# Editing a minibinder against a Halovivax thioredoxin

The target was a thiol-disulfide isomerase-like thioredoxin from Halovivax, possibly a single domain of the full protein. Its binding site, made of loops and helices, placed acidic side chains close to nonpolar ones.

Target sequence: MKRREAIAGAASLGVLGAGGALAVGGFPTFGSSGGSDQPQLDDPVTVPTVDLSWSDGEPITVPIDDTVTVLEFWATTCTVCPDAVPKVTAAADRTGEDVAFVAITAEDVGPDDFSPEYIEDTWREFGGGEWPIGYGTFEVQVKLTSAATPATAIIDADGVTQWTHTGIVSSETILEEIEAAGGTVR

Starting minibinder, 64 residues: QKTVYLRPRNDPDEKRYTFFFESPDGEYIRVKVYVKTREEAEKYADEYRKENNLGEVLMSYEVR

Structure prediction before any mutation:
């Protein structure tokens, strides 16, 4: 057992066993800043990606291992997204290789749904970056943002969601939250 | 996740509407219907939702 065991086994456990600050009713919420208060994925999720002029359409697992993953949730029908997406793109231009950006739509892509070309053209029109675009997997959007668009999630290299936001967010705020999640900002 | 088609296309002027629901089992269901207007689509989707005890619409979109 670790050497903190001598401490944890006797002195520290007195607090845990008695539930000192932890068992007292009305424990202050500001003292529980440990761990994430953000929504979390239960497990990494593998999503199909659109075959784009900059992306080969291979499935991708989000969050990306050992990488700060920034997910931008959007839809072709999202009227606010043209105001939001360019700000995320601008932030992406100022991050290091330890940060990856993935756009996520719940919309379906295929012969009877949106075409890859329509998705690509609309994403470009909204000012989107040349990122993979995941599609057709609603679970990620619901679990992280309650299905909102536009929305942003930042997941650290350990797979822990550190920040989520529904609506438009400034490039400056995105960069601050990426850095707080351990990502390189230039 | 699961897709249900309520009504095939009967007219070239019809659009496809997709509605997303959560089932009581926690599964996500896409409900697709071909109709001319959003109002018609909402009616079909809401009838299906109620008959199948699904949650409220989580998202929807239209494809022409």
């Amino acid at each position: 057992m670790k050497r903190r065991e001598a401490i944890a086994g006797a002195a520290s456990l007195g607090v845990l066993g008695a539930g000192g600050a932890l068992a007292v009713g009305g424990f202050p919420t500001f003292g529980s800043s440990g761990g994430s208060d953000q929504p979390q994925l239960d497990d990494p999720v593998t999503v199909p990606t659109v075959d784009l002029s900059w992306s080969d359409g291979e499935p991708i697992t989000v969050p990306i291992d050992d990488t700060v993953t920034v997910l931008e949730f959007w839809a072709t029908t999202c009227t606010v997204c043209p105001d939001a997406v360019p700000k995320v793109t601008a932030a992406a231009d100022r991050t290091g290789e330890d940060v990856a950006f993935v756009a996520i739509t719940a919309e379906d892509v295929g012969p009877d749904d949106f075409s890859p070309e329509y998705i690509e053209d609309t994403w470009r029109e909204f000012g989107g970056g040349e990122w993979p675009i995941g599609y057709g997997t609603f679970e990620v959007q619901v679990k992280l943002t309650s299905a909102a668009t536009p929305a942003t999630a930042i997941i650290d290299a350990d797979g822990v969601t550190q920040w989520t936001h529904t609506g438009i967010v400034s490039s400056e705020t995105i960069l601050e939250e990426i850095e707080a999640a351990g990502g390189t900002v230039r | 996740q699961k897709t249900v088609y309520l009504r095939p296309r009967n007219d070239p002027d019809e659009k496809r509407y997709t509605f997303f629901f959560e089932s009581p089992d926690g599964e996500y269901i896409r409900v697709k219907v071909y109709v001319k207007t959003r109002e018609e689509a909402e009616k079909y989707a809401d009838e299906y939702r109620k008959e199948n005890n699904l949650g409220e619409v989580l998202m929807s979109y239209e494809v022409r």

The target's E107, D108, D112 and D113 formed an acidic stretch of loop that led into F114. Nearby, its A106, F138 and V142 offered nonpolar surface. Every structure and outcome here was computed, and none was measured. Each round edited the working design, meaning the best so far, and was compared with it. All edits refer to binder residues.

## Round 1: V35A

V35, on the binder's third strand, had no steady contact with the target. Shortening it to alanine gave a better predicted binder, which became the working design.

A35 made no steady contact either. Elsewhere, the binder's R30 gained a hydrogen bond to the backbone of target A106, and its R16 stopped resting against target D112. The benefit was probably indirect, perhaps a small adjustment of the sheet.

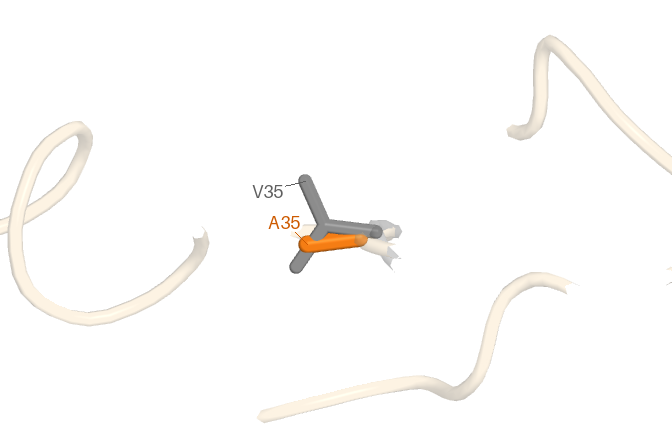
V35A, with no target residue near enough to draw; close-ups show old side chains in gray, new ones in orange and target residues in blue. Throughout, dashed lines are the polar contacts of just the one model drawn; the text goes by what most predictions agree on, which may be fewer bonds.

## Round 2: L58T/E62S

Both edits lay on the fourth strand, where L58 leaned on target F138 and E62 only grazed target F114. Predicted affinity fell sharply, and the pair was discarded.

The new side chains kept those contacts, but the binder shifted. Its Y28 lost packing with target E139, and its R30 with target G136. Threonine, smaller and more polar than leucine, may have covered F138 less well, although the two edits could not be separated.

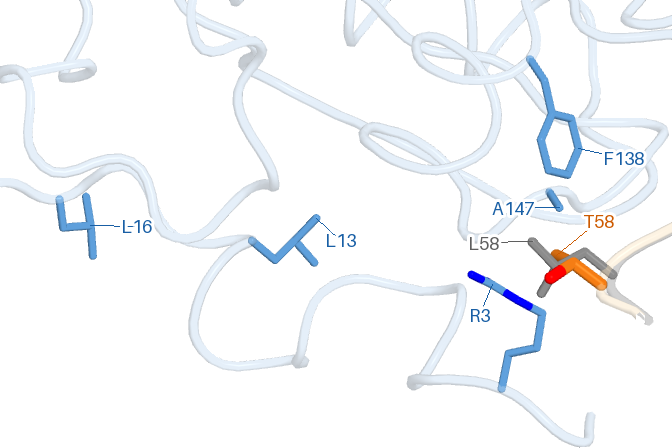
L58T, with target residues including F138 and A147.

## Round 3: Y61H

Y61, also on the fourth strand, lay against target E107 and F114 and hydrogen-bonded to both the backbone and side chain of D108. The histidine variant scored below the working design and was set aside.

H61 kept the packing but made neither hydrogen bond. Its shorter side chain probably could not reach as far as the tyrosine hydroxyl had.

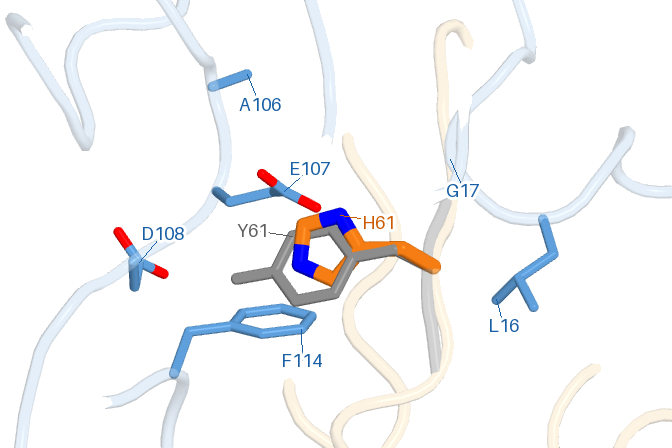
Y61H, with target residues including E107, D108 and F114.

## Round 4: F20E/V63E

F20, on the second strand, packed against target A106 and F138, while V63, in the terminal loop, met D113 and F114. With both changed to glutamate, the design was far less likely to bind, by the model, and was dropped.

No reliable pose emerged, so new contacts could not be assigned. Negative charge plausibly suited neither the nonpolar patch nor the acidic loop, but either edit could have caused the decline.

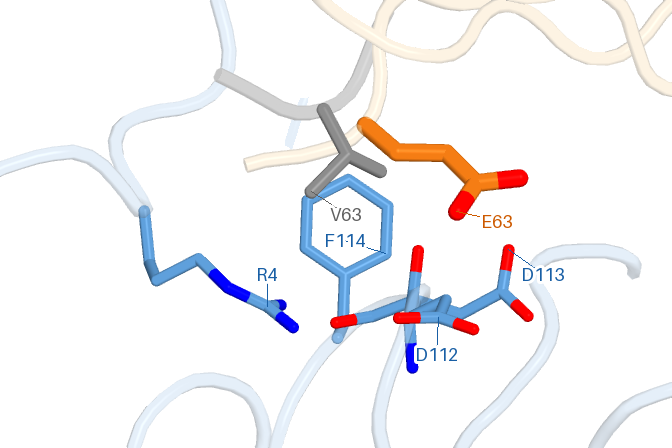
V63E laid onto the earlier design's pose, with target residues including D112, D113 and F114.

## Round 5: M59Y/Y61L

On the fourth strand, M59 covered target A106 and F138, and Y61 joined packing on E107 and F114 to hydrogen bonding with D108. Predicted binding was reduced, so neither edit was kept.

Y59 extended its contacts to target Q141, A147 and T149, hydrogen-bonding to the last. L61 touched A106 and E107 but gave up F114 and D108. Those losses may have outweighed the added reach, though M59Y was never tested alone.

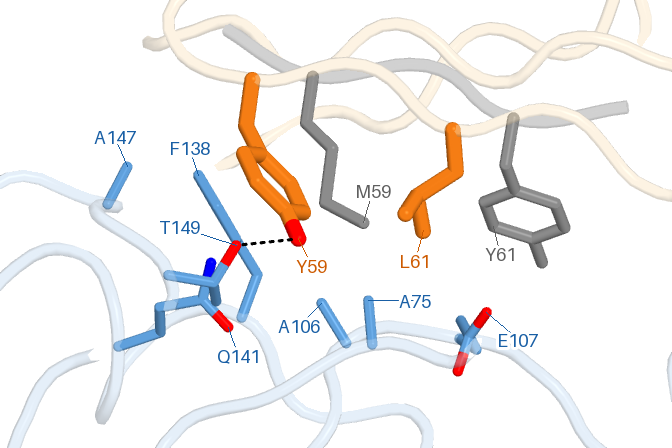
M59Y/Y61L, with target residues including A106, E107, F138 and T149.

## Round 6: T18V/K50R

T18, on the second strand, just brushed target D108 and D113, and K50, in the helix, had no steady target contact. Predicted affinity rose greatly, and both edits joined V35A in the working design.

Neither V18 nor R50 touched the target steadily. The pose shifted, and binder Y61 lost its bond to the D108 side chain while keeping the one to the backbone. The contacts did not explain the gain. Valine favors strands and may have steadied the sheet, but neither edit could be credited alone.

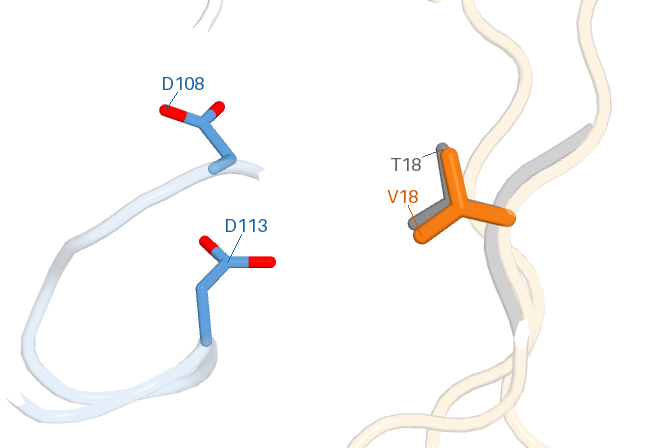
T18V, with target D108 and D113.

## Round 7: V63A

V63 sat against target D113 and F114 at the binder's tail. Trimming it to alanine produced a much poorer predicted binder, which was not retained.

A63 only skimmed target D112, D113 and F114. The pose moved, and binder R64 came to lie on target F114 and Y118. Valine's branched side chain had probably helped seat this end of the binder.

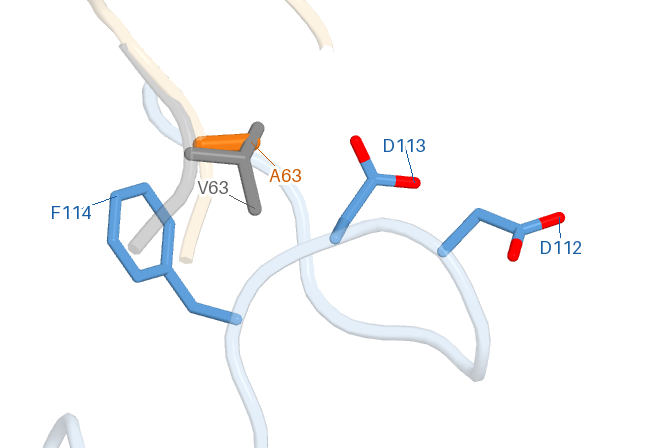
V63A, with target D112, D113 and F114.

## Round 8: N10Q/K43R

Neither N10, in a loop, nor K43, in the helix, contacted the target steadily. Predicted binding was essentially unchanged, and the working design stood.

Q10 and R43 also stayed clear of the interface. Each preserved its predecessor's chemistry, amide or positive charge, which probably left little to disturb.

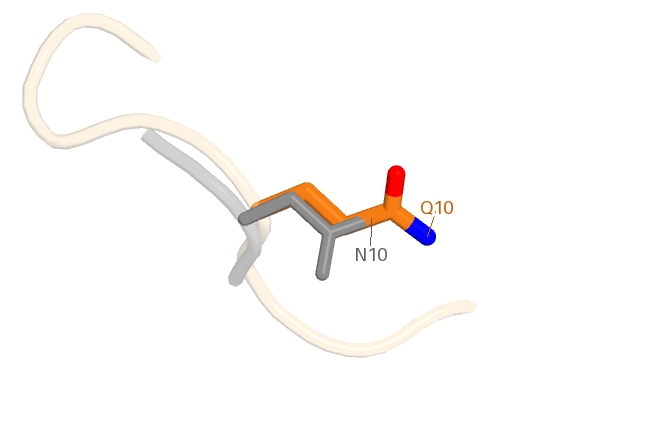
N10Q, with no target residue near enough to draw.

## Round 9: D13N

D13 was a loop residue without a steady partner on the target. The asparagine variant scored about level with the working design and was not adopted.

N13 found no partner either. Removing a negative charge away from the interface apparently mattered little, even against an acidic site.

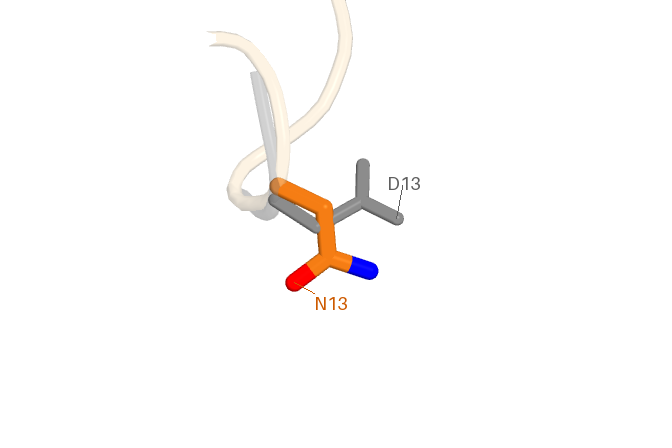
D13N, with no target residue near enough to draw.

## Round 10: F20I

The ring of F20 lay on target A106 and F138. With isoleucine there, predicted affinity held about steady, and phenylalanine stayed.

I20 kept the F138 contact but no longer reached A106. This suggested that nonpolar contact with F138 could suffice without an aromatic ring.

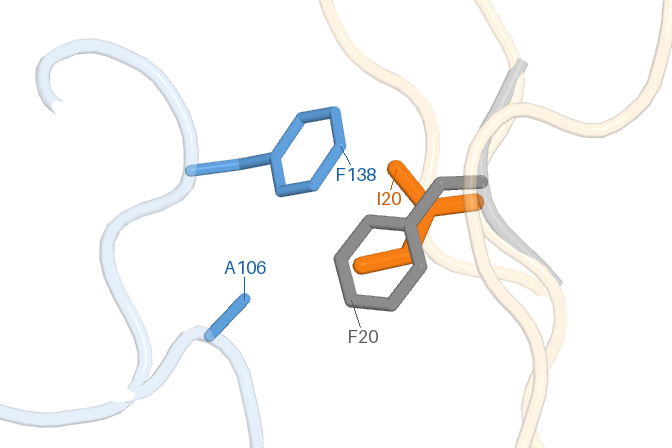
F20I, with target A106 and F138.

## Round 11: D46E

D46, in the helix, made no lasting target contact. Lengthening it to glutamate left the design about as likely to bind, by the model, so the edit was not carried forward.

E46 kept the same charge and also remained outside the interface, which probably accounted for the similar result.

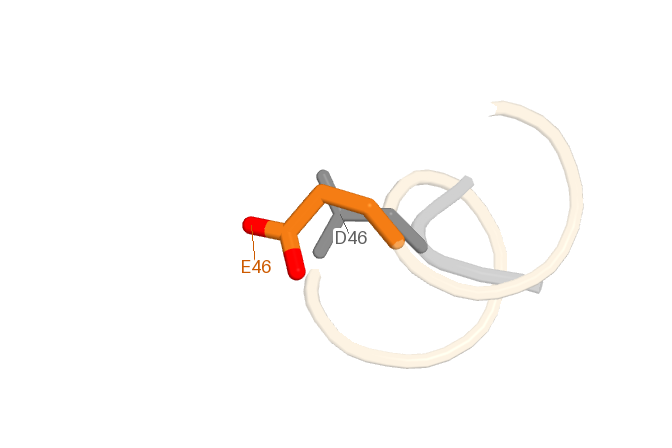
D46E, with no target residue near enough to draw.

## Round 12: K32R

From the third strand, K32 formed salt bridges with target D108 and D113. The arginine variant scored far below the working design and was rejected.

R32 kept both bridges, and binder R16 even regained packing and a backbone hydrogen bond with target D112. The contacts therefore did not explain the drop. Arginine's broad guanidinium group may have fitted the space by the aspartates less well than lysine's compact amine.

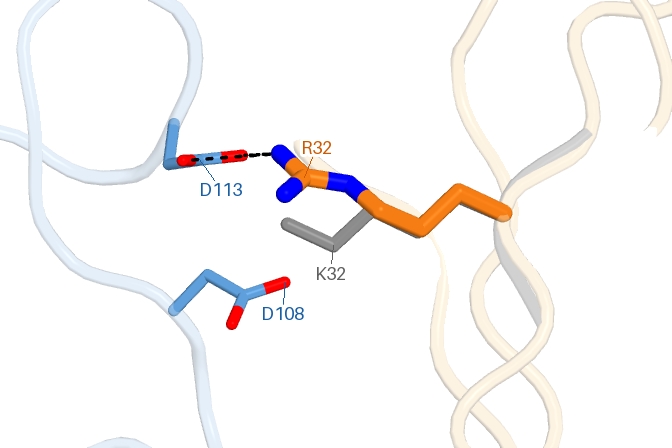
K32R, with target D108 and D113.

## Round 13: Y61F

Y61 still rested on target E107 and F114 and bonded to the backbone of D108. Removing its hydroxyl gave a poorer predicted binder, and tyrosine remained.

F61 kept the packing and added target T77, but lost the hydrogen bond. Binder M59 also traded target A106 for A147. Histidine, leucine and phenylalanine at position 61 had all lacked the D108 backbone bond, suggesting that it contributed to tyrosine's advantage.

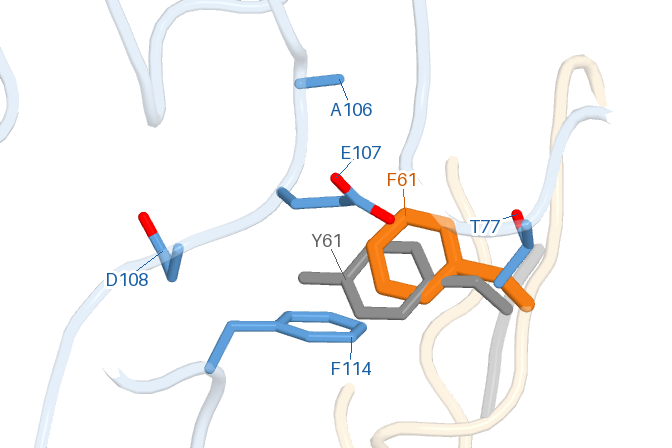
Y61F, with target residues including T77, E107, D108 and F114.

## Round 14: F20M

Here F20, which spanned target A106 and F138, became methionine. Predicted binding was about the same, and the working design was left as it was.

Like isoleucine, M20 touched F138 without A106. The position thus seemed to tolerate nonpolar side chains of quite different shapes.

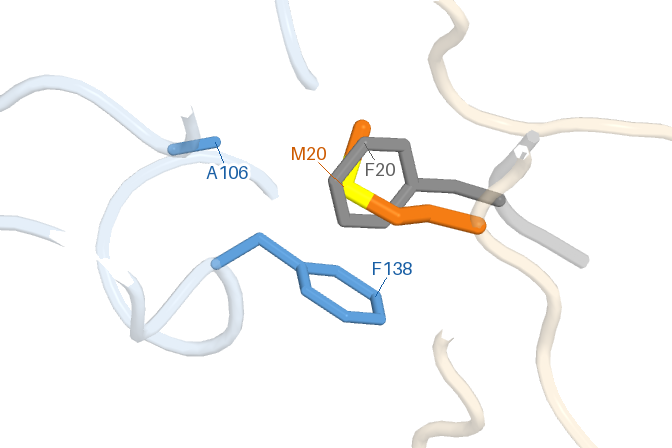
F20M, with target A106 and F138.

## Round 15: Q1A/K32R

Q1, at the binder's N-terminus, hydrogen-bonded to the backbone of target G136 and F138, while K32 paired with D108 and D113. Predicted affinity fell steeply, and both edits were abandoned.

A1 had no steady contact, and R32 bridged only to D113. Binder F20 and R30 lost their contacts with target A106, and R30 also stopped packing against G136. Since K32R alone had caused a large drop, the cost of Q1A remained uncertain.

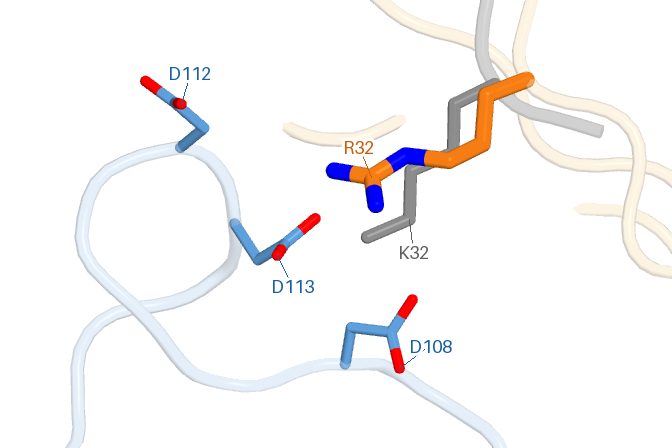
K32R, with target D108, D112 and D113.

## Round 16: V63W

V63, nestled against target D113 and F114, was enlarged to tryptophan. Predicted binding was greatly reduced, and valine was kept.

W63 retained that packing, reached target Y118 and hydrogen-bonded to the backbone of D113, but the pose shifted. Alanine had also moved the binder, so this position appeared to need a side chain close to valine's size.

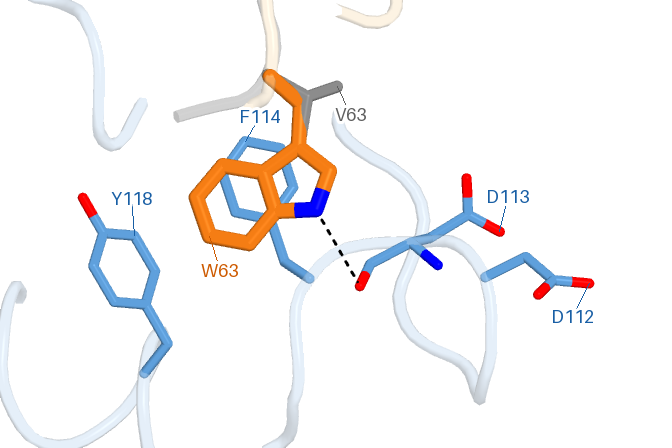
V63W, with target D112, D113, F114 and Y118.

## The resulting design

The best design carried T18V/V35A/K50R. It was a far better predicted binder than the starting design, with a confidently modelled interface.

Final sequence: QKTVYLRPRNDPDEKRYVFFFESPDGEYIRVKVYAKTREEAEKYADEYRRENNLGEVLMSYEVR

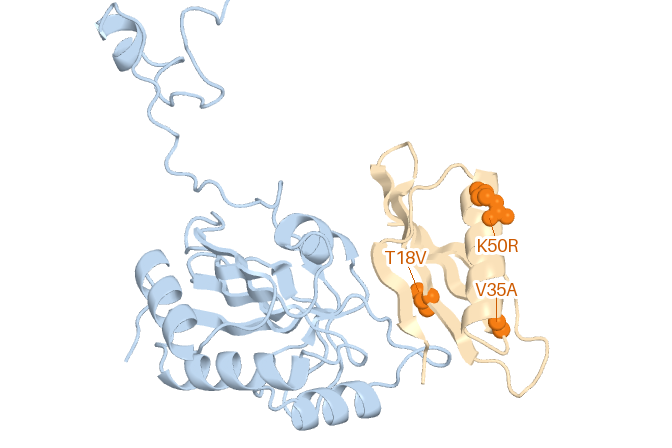
The final complex, with the target pale blue, the binder pale orange and the side chains that differ from the start as orange spheres.

## What the target wanted from a binder

Around target F138, the predictions favored nonpolar cover, supplied by binder F20, Y28, L58 and M59. Position 20 accepted phenylalanine, isoleucine or methionine. Binder Q1 and R30 added hydrogen bonds to the target backbone nearby, although their separate value was not established.

Along the acidic loop, the predictions favored lysine at binder position 32, bridging target D108 and D113, with binder R16 also pairing with D113. They preferred tyrosine at 61, whose ring met F114 while its hydroxyl apparently reached the D108 backbone, and valine at 63, fitted against D113 and F114.

The predictions argued against arginine at 32, loss of the tyrosine at 61, and a much smaller or larger residue at 63. Polar or acidic replacements at nonpolar contacts also fared badly, though only paired edits tested them. Added contacts did not guarantee higher predicted affinity, and the retained edits all involved side chains without steady target contact, which suggested that residues outside the interface helped determine how well it fitted.